Client: The target is the UPF0102 protein DBX45_01420 from an Oscillospiraceae bacterium.

Target sequence: MKDKAAEFITPEEQAKHKRAVGADGETAACELLGKKGYEITARNYRAGRGEIDIIARSERHIVFVEVKTRTAGTLIQGAAAVDRGKRRSIIACARQYLDTHQLDLYPRFDVIEVYTQDGSVIEINHIENAFDGRGRPTV

Starting binder: MFVLYNDSNDKINFELYYQLIIYMAEFIKENEGKGDPRLKEIEELLKRLKEAVKRKDPRARKIARELLVKHVEFVKANQ

Predicted complex (target, then binder):
């Protein structure tokens, strides 16, 4: 009788497992940041017309993170794909966050690229300091 | 499933790449008998990855990505 339940996986259990394994890029990014010692202070923070996917902190930085999920094999590198308008939106949103949270930390804007294939995460790139507070690319 | 975590700002973490090489070599051995032509593609990509890592070629990252794509495709096709 033991192990019989393990032999019969329902379609619903399989779908749930597949969904959990292919967790969205934001969750994978949060896990990476946690492994690096960051504390996640907010997800999907909205202020004005802007949104920031992840806000994380370290001992010295408050980090505003844009997560970009891509199918593996794309021709375009992720860091170069955050357009000027999006960078300005993130910076404005971050300023409102800083105005309401009075932190003694250096702001930093990061990009995390998540590559997937058939619902599975296969590669994660963390690009620290991807643009500055004036929206100028640094990488 | 193997996930490649690149170091910040595109620096190659050679330890992770060696771990991937070992993982894929064992994967190939475990699946030699399945007769799937994708295995040959995986073997060739692994050979190229080994050479790129040995030379510290920055293209190792793209090769590893291709290898992982083929790995996922193999697993899906042989479920």
């Amino acid at each position: 009788m033991k192990d019989k339940a393990a032999e019969f996986i329902t379609p619903e259990e399989q779908a749930k497992h597949k969904r959990a394994v292919g967790a969205d890029g934001e969750t994978a990014a949060c896990e990476l940041l946690g492994k690096k010692g960051y504390e996640i202070t907010a997800r999907n923070y909205r202020a004005g017309r802007g949104e920031i996917d992840i806000i994380a902190r370290s001992e010295r930085h408050i980090v505003f993170v844009e997560v970009k999920t891509r199918t593996a094999g794309t021709l375009i590198q992720g860091a170069a794909a955050v357009d000027r308008g999006k960078r300005r939106s993130i910076i404005a949103c971050a300023r409102q966050y800083l105005d309401t949270h009075q932190l003694d930390l250096y702001p930093r804007f990061d990009v995390i690229e998540v590559y997937t294939q058939d619902g599975s995460v296969i590669e994660i790139n963390h690009i620290e300091n991807a643009f500055d507070g004036r929206g100028r690319p640094t990488v | 499933m193997f996930v490649l975590y690149n170091d910040s700002n595109d620096k190659i973490n050679f330890e992770l790449y060696y771990q991937l090489i070992i993982y894929m070599a064992e994967f190939i051995k475990e699946n030699e008998g399945k007769g799937d032509p994708r295995l040959k593609e995986i073997e060739e990509l692994l050979k190229r990855l080994k050479e790129a890592v040995k030379r510290k070629d920055p293209r190792a990252r793209k090769i590893a990505r291709e290898l992982l794509v083929k790995h996922v495709e193999f697993v899906k096709a042989n479920q």

Consultant: All structures and outcomes here are computed predictions, with no lab measurement behind them.

Client: Could N9S+R61K+R65K weaken the interaction?

Consultant: Binder Asn9 hydrogen-bonds to the target backbone at His126 and Glu128. On helix 3, Arg61 grazes the target, while Arg65 packs against target Ala72 and Tyr115 and salt-bridges Glu123. Yes, it likely weakens it greatly, leaving no reliable pose. Lysine keeps the charge but may miss arginine's reach and flat packing surface.

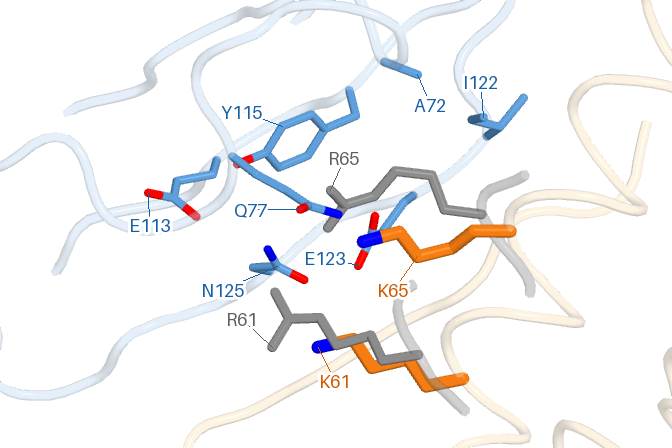
R65K and R61K near target Tyr115 and Glu123, with old side chains gray, new ones orange and target residues blue. Dashes in these pictures mark polar contacts in a single prediction; some don't hold up in repeat predictions, and the text doesn't count them.

Client: Does Y5L+D7H+N9R+L68Y do anything to binding?

Consultant: Binder Tyr5, on the strand, rests on target Leu32 and Ile124, and Leu68 on Ile122. Asp7 skims target His126, whose backbone Asn9 bonds. Yes, predicted binding falls sharply, with no dependable placement. Resizing two hydrophobic contacts may spoil the fit.

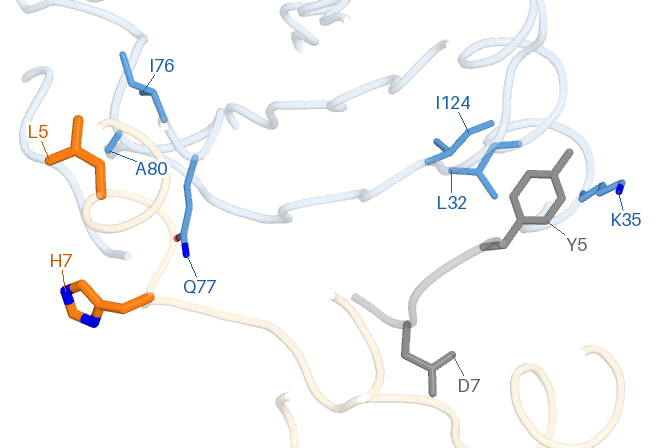
Y5L and D7H overlaid on the earlier pose, with target Leu32 and Ile124.

Client: Can you tell me whether L4Q+Y5I+N6F+R65V improves or worsens binding?

Consultant: Binder Leu4 and Asn6 pair backbones with the target strand at Ile122 and Ile124, and Asn6 also bonds Glu123 and Asn125. Tyr5 and Arg65 flank this pairing. It worsens predicted binding, and the pose becomes uncertain. Phenylalanine and valine cannot supply the polar contacts to target Glu123, which may contribute.

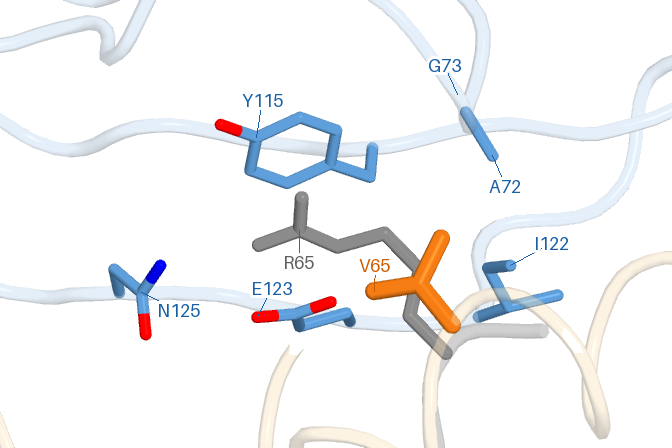
R65V overlaid on the earlier pose, near target Tyr115 and Glu123.

Client: Could N6H+S8N+K62L weaken the interaction?

Consultant: Binder Asn6 bonds target Glu123 and Asn125, Ser8 bonds Lys36 and Glu128, and Lys62 has no lasting contact. Unlikely; it should strengthen it, and this becomes the reference. In a shifted pose, binder His6 bonds and packs against target Glu123. His6 and Asn8 pair backbones with target His126, taking over from Asn9, while Leu62 only brushes Gln77. Better strand pairing may explain the gain, though no replacement is isolated.

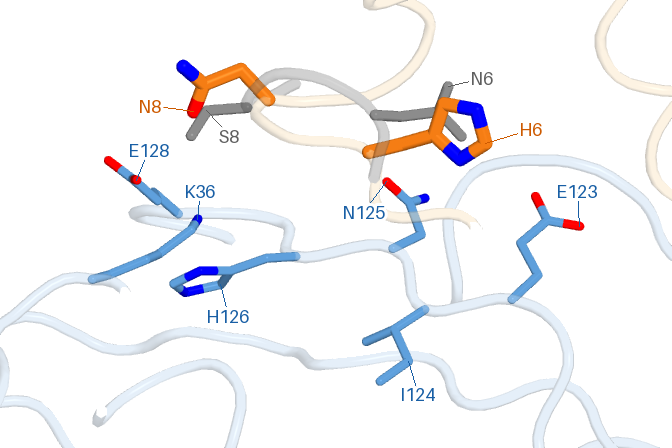
N6H and S8N beside target Glu123, Asn125 and His126.

Client: Does H6N+N8D+Q19S+K56R change binding at all?

Consultant: Binder His6 and Asn8 both pair with target His126; Gln19 and Lys56 make no regular contact. Yes, the model has it much weaker, without a credible pose. Reverting His6 may undo that pairing, and target Glu128 could repel binder Asp8.

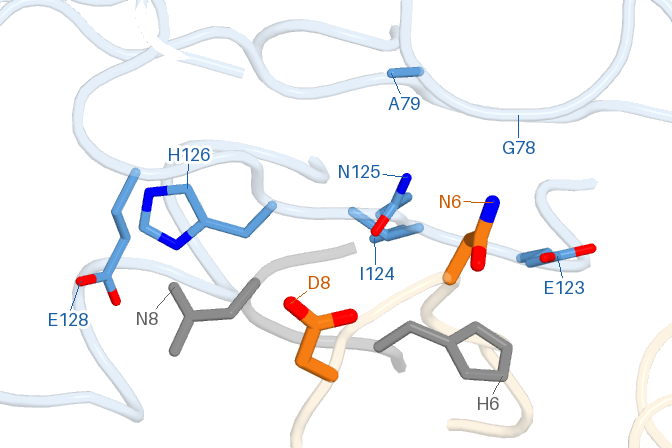
H6N and N8D overlaid on the earlier pose, near target His126 and Glu128.

Client: Is V3L+L4E+H6F+V72K better or worse?

Consultant: Binder Val3 lies along target Val121 through Ile124, Leu4 and His6 touch Glu123, and Val72 meets Gln117. It is predicted to be far worse, with no settled pose. Target Glu123 would lose a hydrogen-bond partner and gain an acidic neighbor, a plausible penalty.

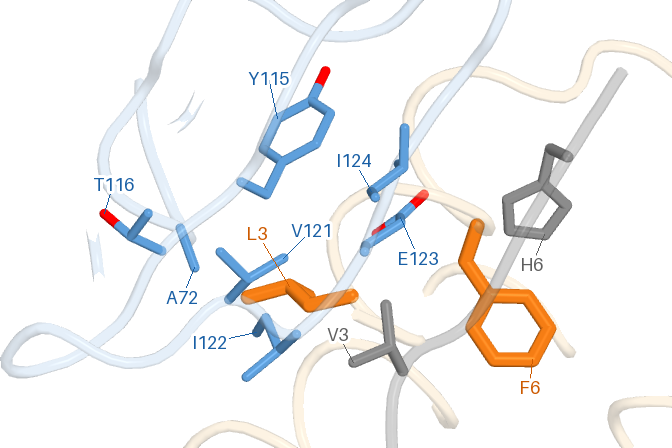
V3L and H6F overlaid on the earlier pose, along target Val121 through Ile124.

Client: Could Q19L+R65K+V69I weaken the interaction?

Consultant: Binder Gln19 has no stable partner, Arg65 contacts target Ala72, Gln77, Tyr115 and Glu123, and Val69 touches Gln117. Yes, it likely weakens it. The pose moves, with binder Leu19 reaching target Ile9 and Ile69 adding Ala72 and Ile122. Lys65 keeps the salt bridge but loses target Tyr115 and Gln77, suggesting arginine offers more than charge.

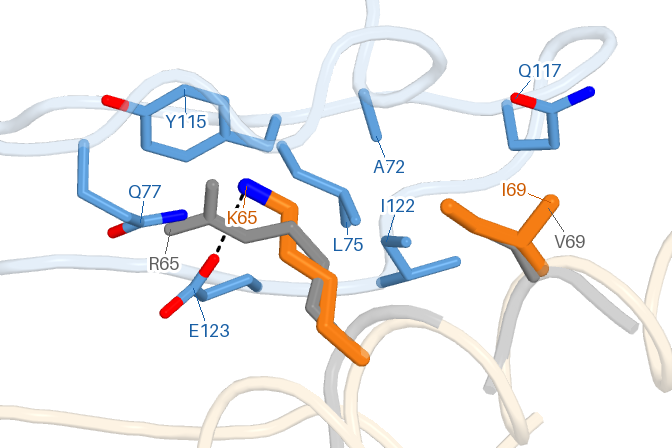
R65K and V69I near target Tyr115, Gln117 and Glu123.

Client: Does F2Y do anything to binding?

Consultant: Binder Phe2 only grazes target Val121 and Ile122. Not really; it looks neutral in the model, and the reference stays. Tyr2 rests against target Pro11 in a shifted pose, so this peripheral spot seems to accept either ring.

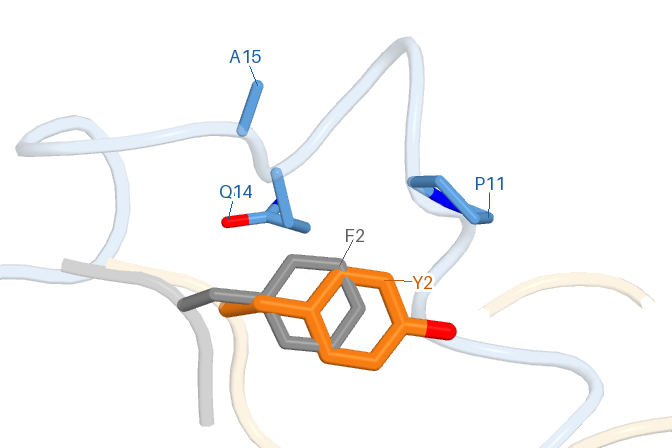
F2Y near target Pro11, Gln14 and Ala15.

Client: Does V3N improve or worsen binding?

Consultant: Binder Val3 covers target Val121 through Ile124. It worsens predicted binding. Asn3 retains only target Ile122, probably because a polar amide suits this largely hydrophobic stretch poorly.

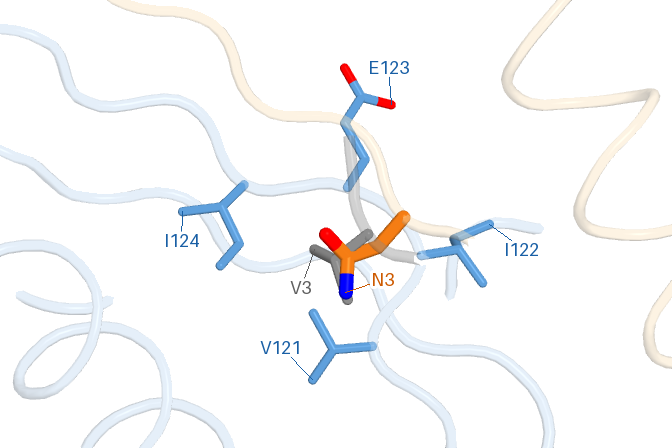
V3N against target Val121 through Ile124.

Client: Could V3I+Q19I+L68A weaken the interaction?

Consultant: Binder Val3 and Leu68 share target Ile122, while Gln19 lacks a partner. Yes, likely by a lot, and no trustworthy pose emerges. Alanine may leave a gap over target Ile122, or Ile3 may crowd the strand.

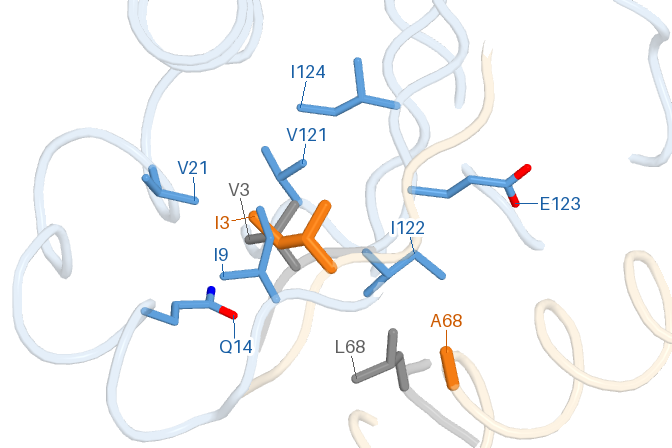
V3I and L68A near target Val121 and Ile122.

Client: Does F2G+V3S+D7N+E73K affect binding?

Consultant: Binder Phe2 skims the target strand, Val3 packs along it, Asp7 salt-bridges target Lys36, and Glu73 brushes Gln117 and Asp118. Yes, computed binding drops steeply, with no convincing placement. Another polar residue at binder position 3 fits the V3N result, though the other replacements may matter too.

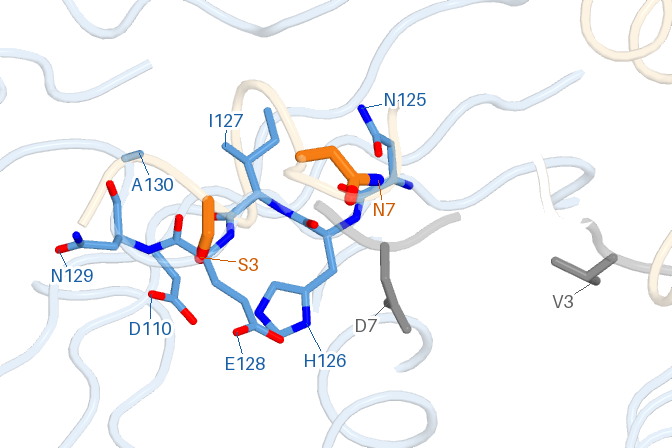
V3S and D7N overlaid on the earlier pose, with target His126 and Glu128.

Client: Can you tell me whether V72T helps or hurts?

Consultant: Binder Val72 leans on target Gln117. It hurts predicted binding. Thr72 keeps that contact, and binder Asn8 even gains a bond to the target backbone at Glu128, so contacts don't explain the loss. Partly burying a hydroxyl may be the cost.

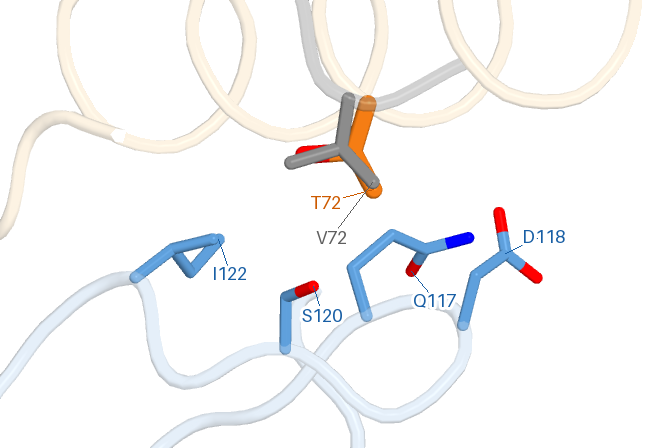
V72T beside target Gln117 and Asp118.

Client: Could Y5V+R61F+L62F weaken the interaction?

Consultant: Binder Tyr5 spans target Leu32 and Ile124, Arg61 salt-bridges Glu123 in this reference, and Leu62 grazes Gln77. Yes, it likely weakens it greatly. Val5 keeps only target Leu32, neither phenylalanine holds a contact, and the shifted pose pulls binder Arg65 off target Ala72 and Tyr115. New contacts around target Asn125 through Ile127 apparently cannot compensate.

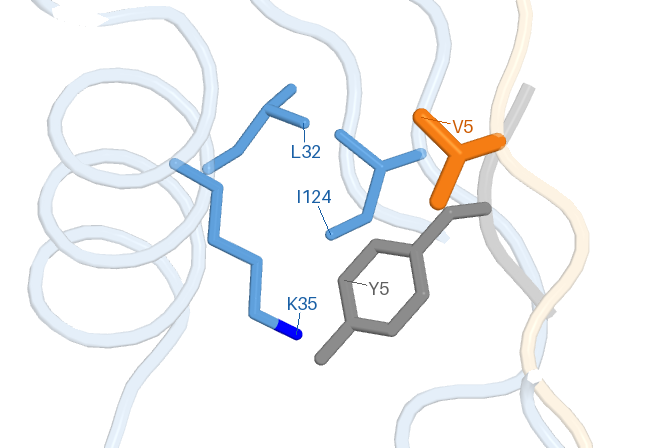
Y5V near target Leu32, Lys35 and Ile124.

Client: Does F2Y+L4R+H6F+K76R do anything to binding?

Consultant: Binder Phe2 is peripheral, Leu4 and His6 pair with the target strand, and Lys76 touches target Asp118. Yes, it is modelled as much weaker, with no reliable pose. F2Y alone looks neutral, so suspicion falls on the others, including Phe6, which cannot hydrogen-bond to target Glu123.

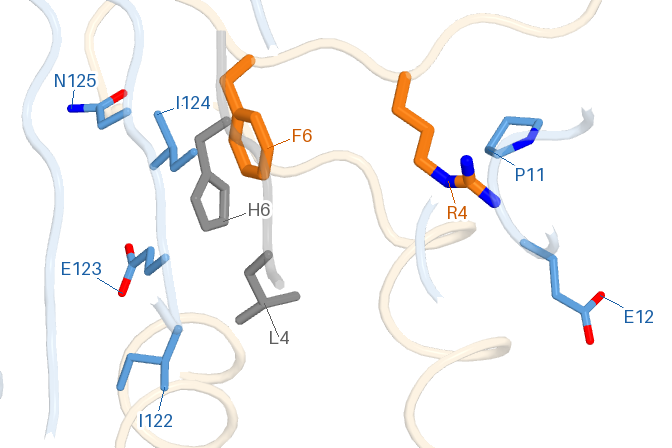
L4R and H6F overlaid on the earlier pose, near target Glu123 and Asn125.

Client: Does D7Q+Y18E+L45I+E73Q improve or worsen binding?

Consultant: Binder Asp7 salt-bridges target Lys36, Glu73 skims Gln117 and Asp118, and Tyr18 and Leu45 have no consistent contact. It improves predicted binding and becomes the reference. Gln7 bonds both target Lys36 and Glu128, although binder Val3 loses target Ile124. Neutral amides at 7 and 73 may sit better near the target's acids, but the credit cannot be divided.

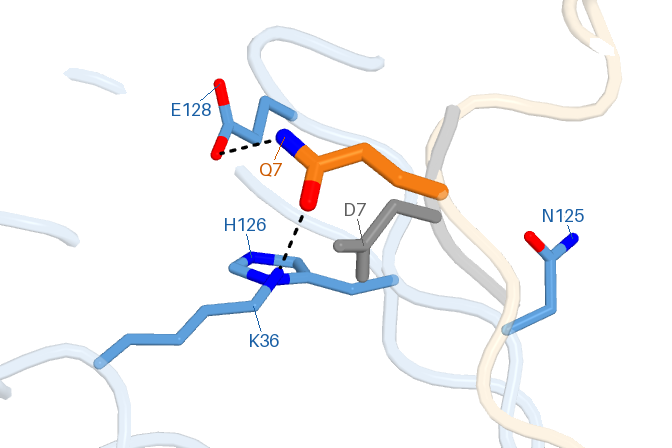
D7Q with target Lys36 and Glu128.

Client: Could V3K+Y23F+R61H weaken the interaction?

Consultant: Binder Val3 sits on target Val121 and Ile122, Arg61 salt-bridges Glu123, and Tyr23 has no regular partner. Yes, it likely weakens it severely, leaving the placement unresolved. A charge on the hydrophobic patch and a shorter, mostly neutral histidine could both contribute.

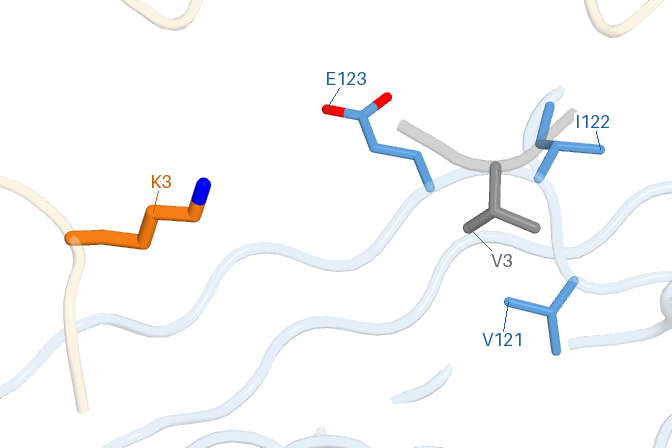
V3K overlaid on the earlier pose, near target Val121 and Ile122.

Client: Does H71E do anything to binding?

Consultant: Binder His71, on helix 3, makes no sustained target contact. Yes, it is predicted to strengthen it, so it joins the reference. Glu71 makes none either, though binder Asn9 now packs against target Ile127. Any benefit is presumably indirect; the contacts don't show how.

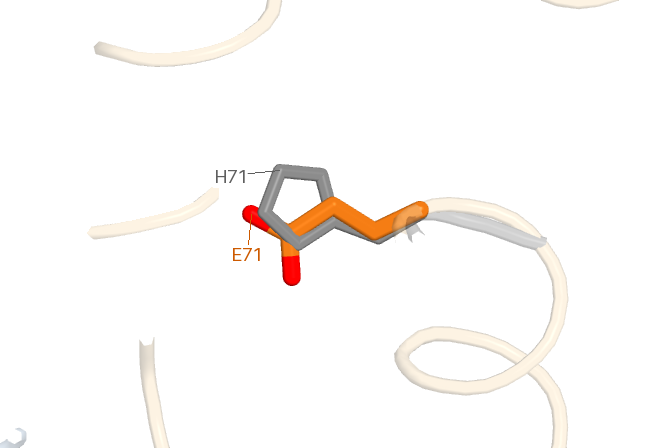
H71E with the old binder overlaid on the new pose, and no target residue close enough to draw.

Client: Which design comes out best?

Consultant: The reference from that round, carrying N6H+D7Q+S8N+Y18E+L45I+K62L+H71E+E73Q. It has a confidently modelled interface and far better predicted binding than the start.

Its sequence is: MFVLYHQNNDKINFELYEQLIIYMAEFIKENEGKGDPRLKEIEEILKRLKEAVKRKDPRARLIARELLVKEVQFVKANQ

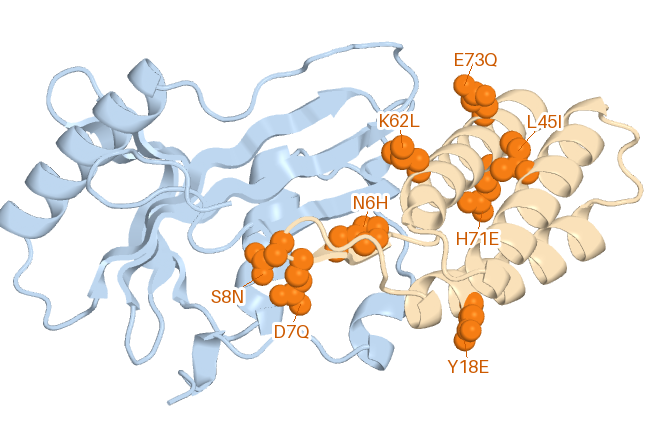
The final complex, target pale blue and binder pale orange, with changed side chains as orange spheres.

Client: What does this target want from a binder?

Consultant: The predictions favor a binder strand, through Leu4, His6 and Asn8, pairing with the target backbone from Ile122 to His126. They favor hydrophobic Val3 on target Val121, a large aromatic at binder position 5 over target Leu32 and Ile124, and a neutral amide at 7 for target Lys36. Target Glu123 suits a hydrogen-bonding side chain at binder position 6 and arginines at 61 and 65. On helix 3, nonpolar Leu68, Val69 and Val72 cover target Ile122 and Gln117, while Lys76 meets Asp118.

They disfavor polar residues at binder position 3 and threonine at 72, both seen in single replacements. Less certainly, since the evidence comes from combinations, they argue against phenylalanine at 6, shrinking Tyr5 or Leu68, and replacing either arginine.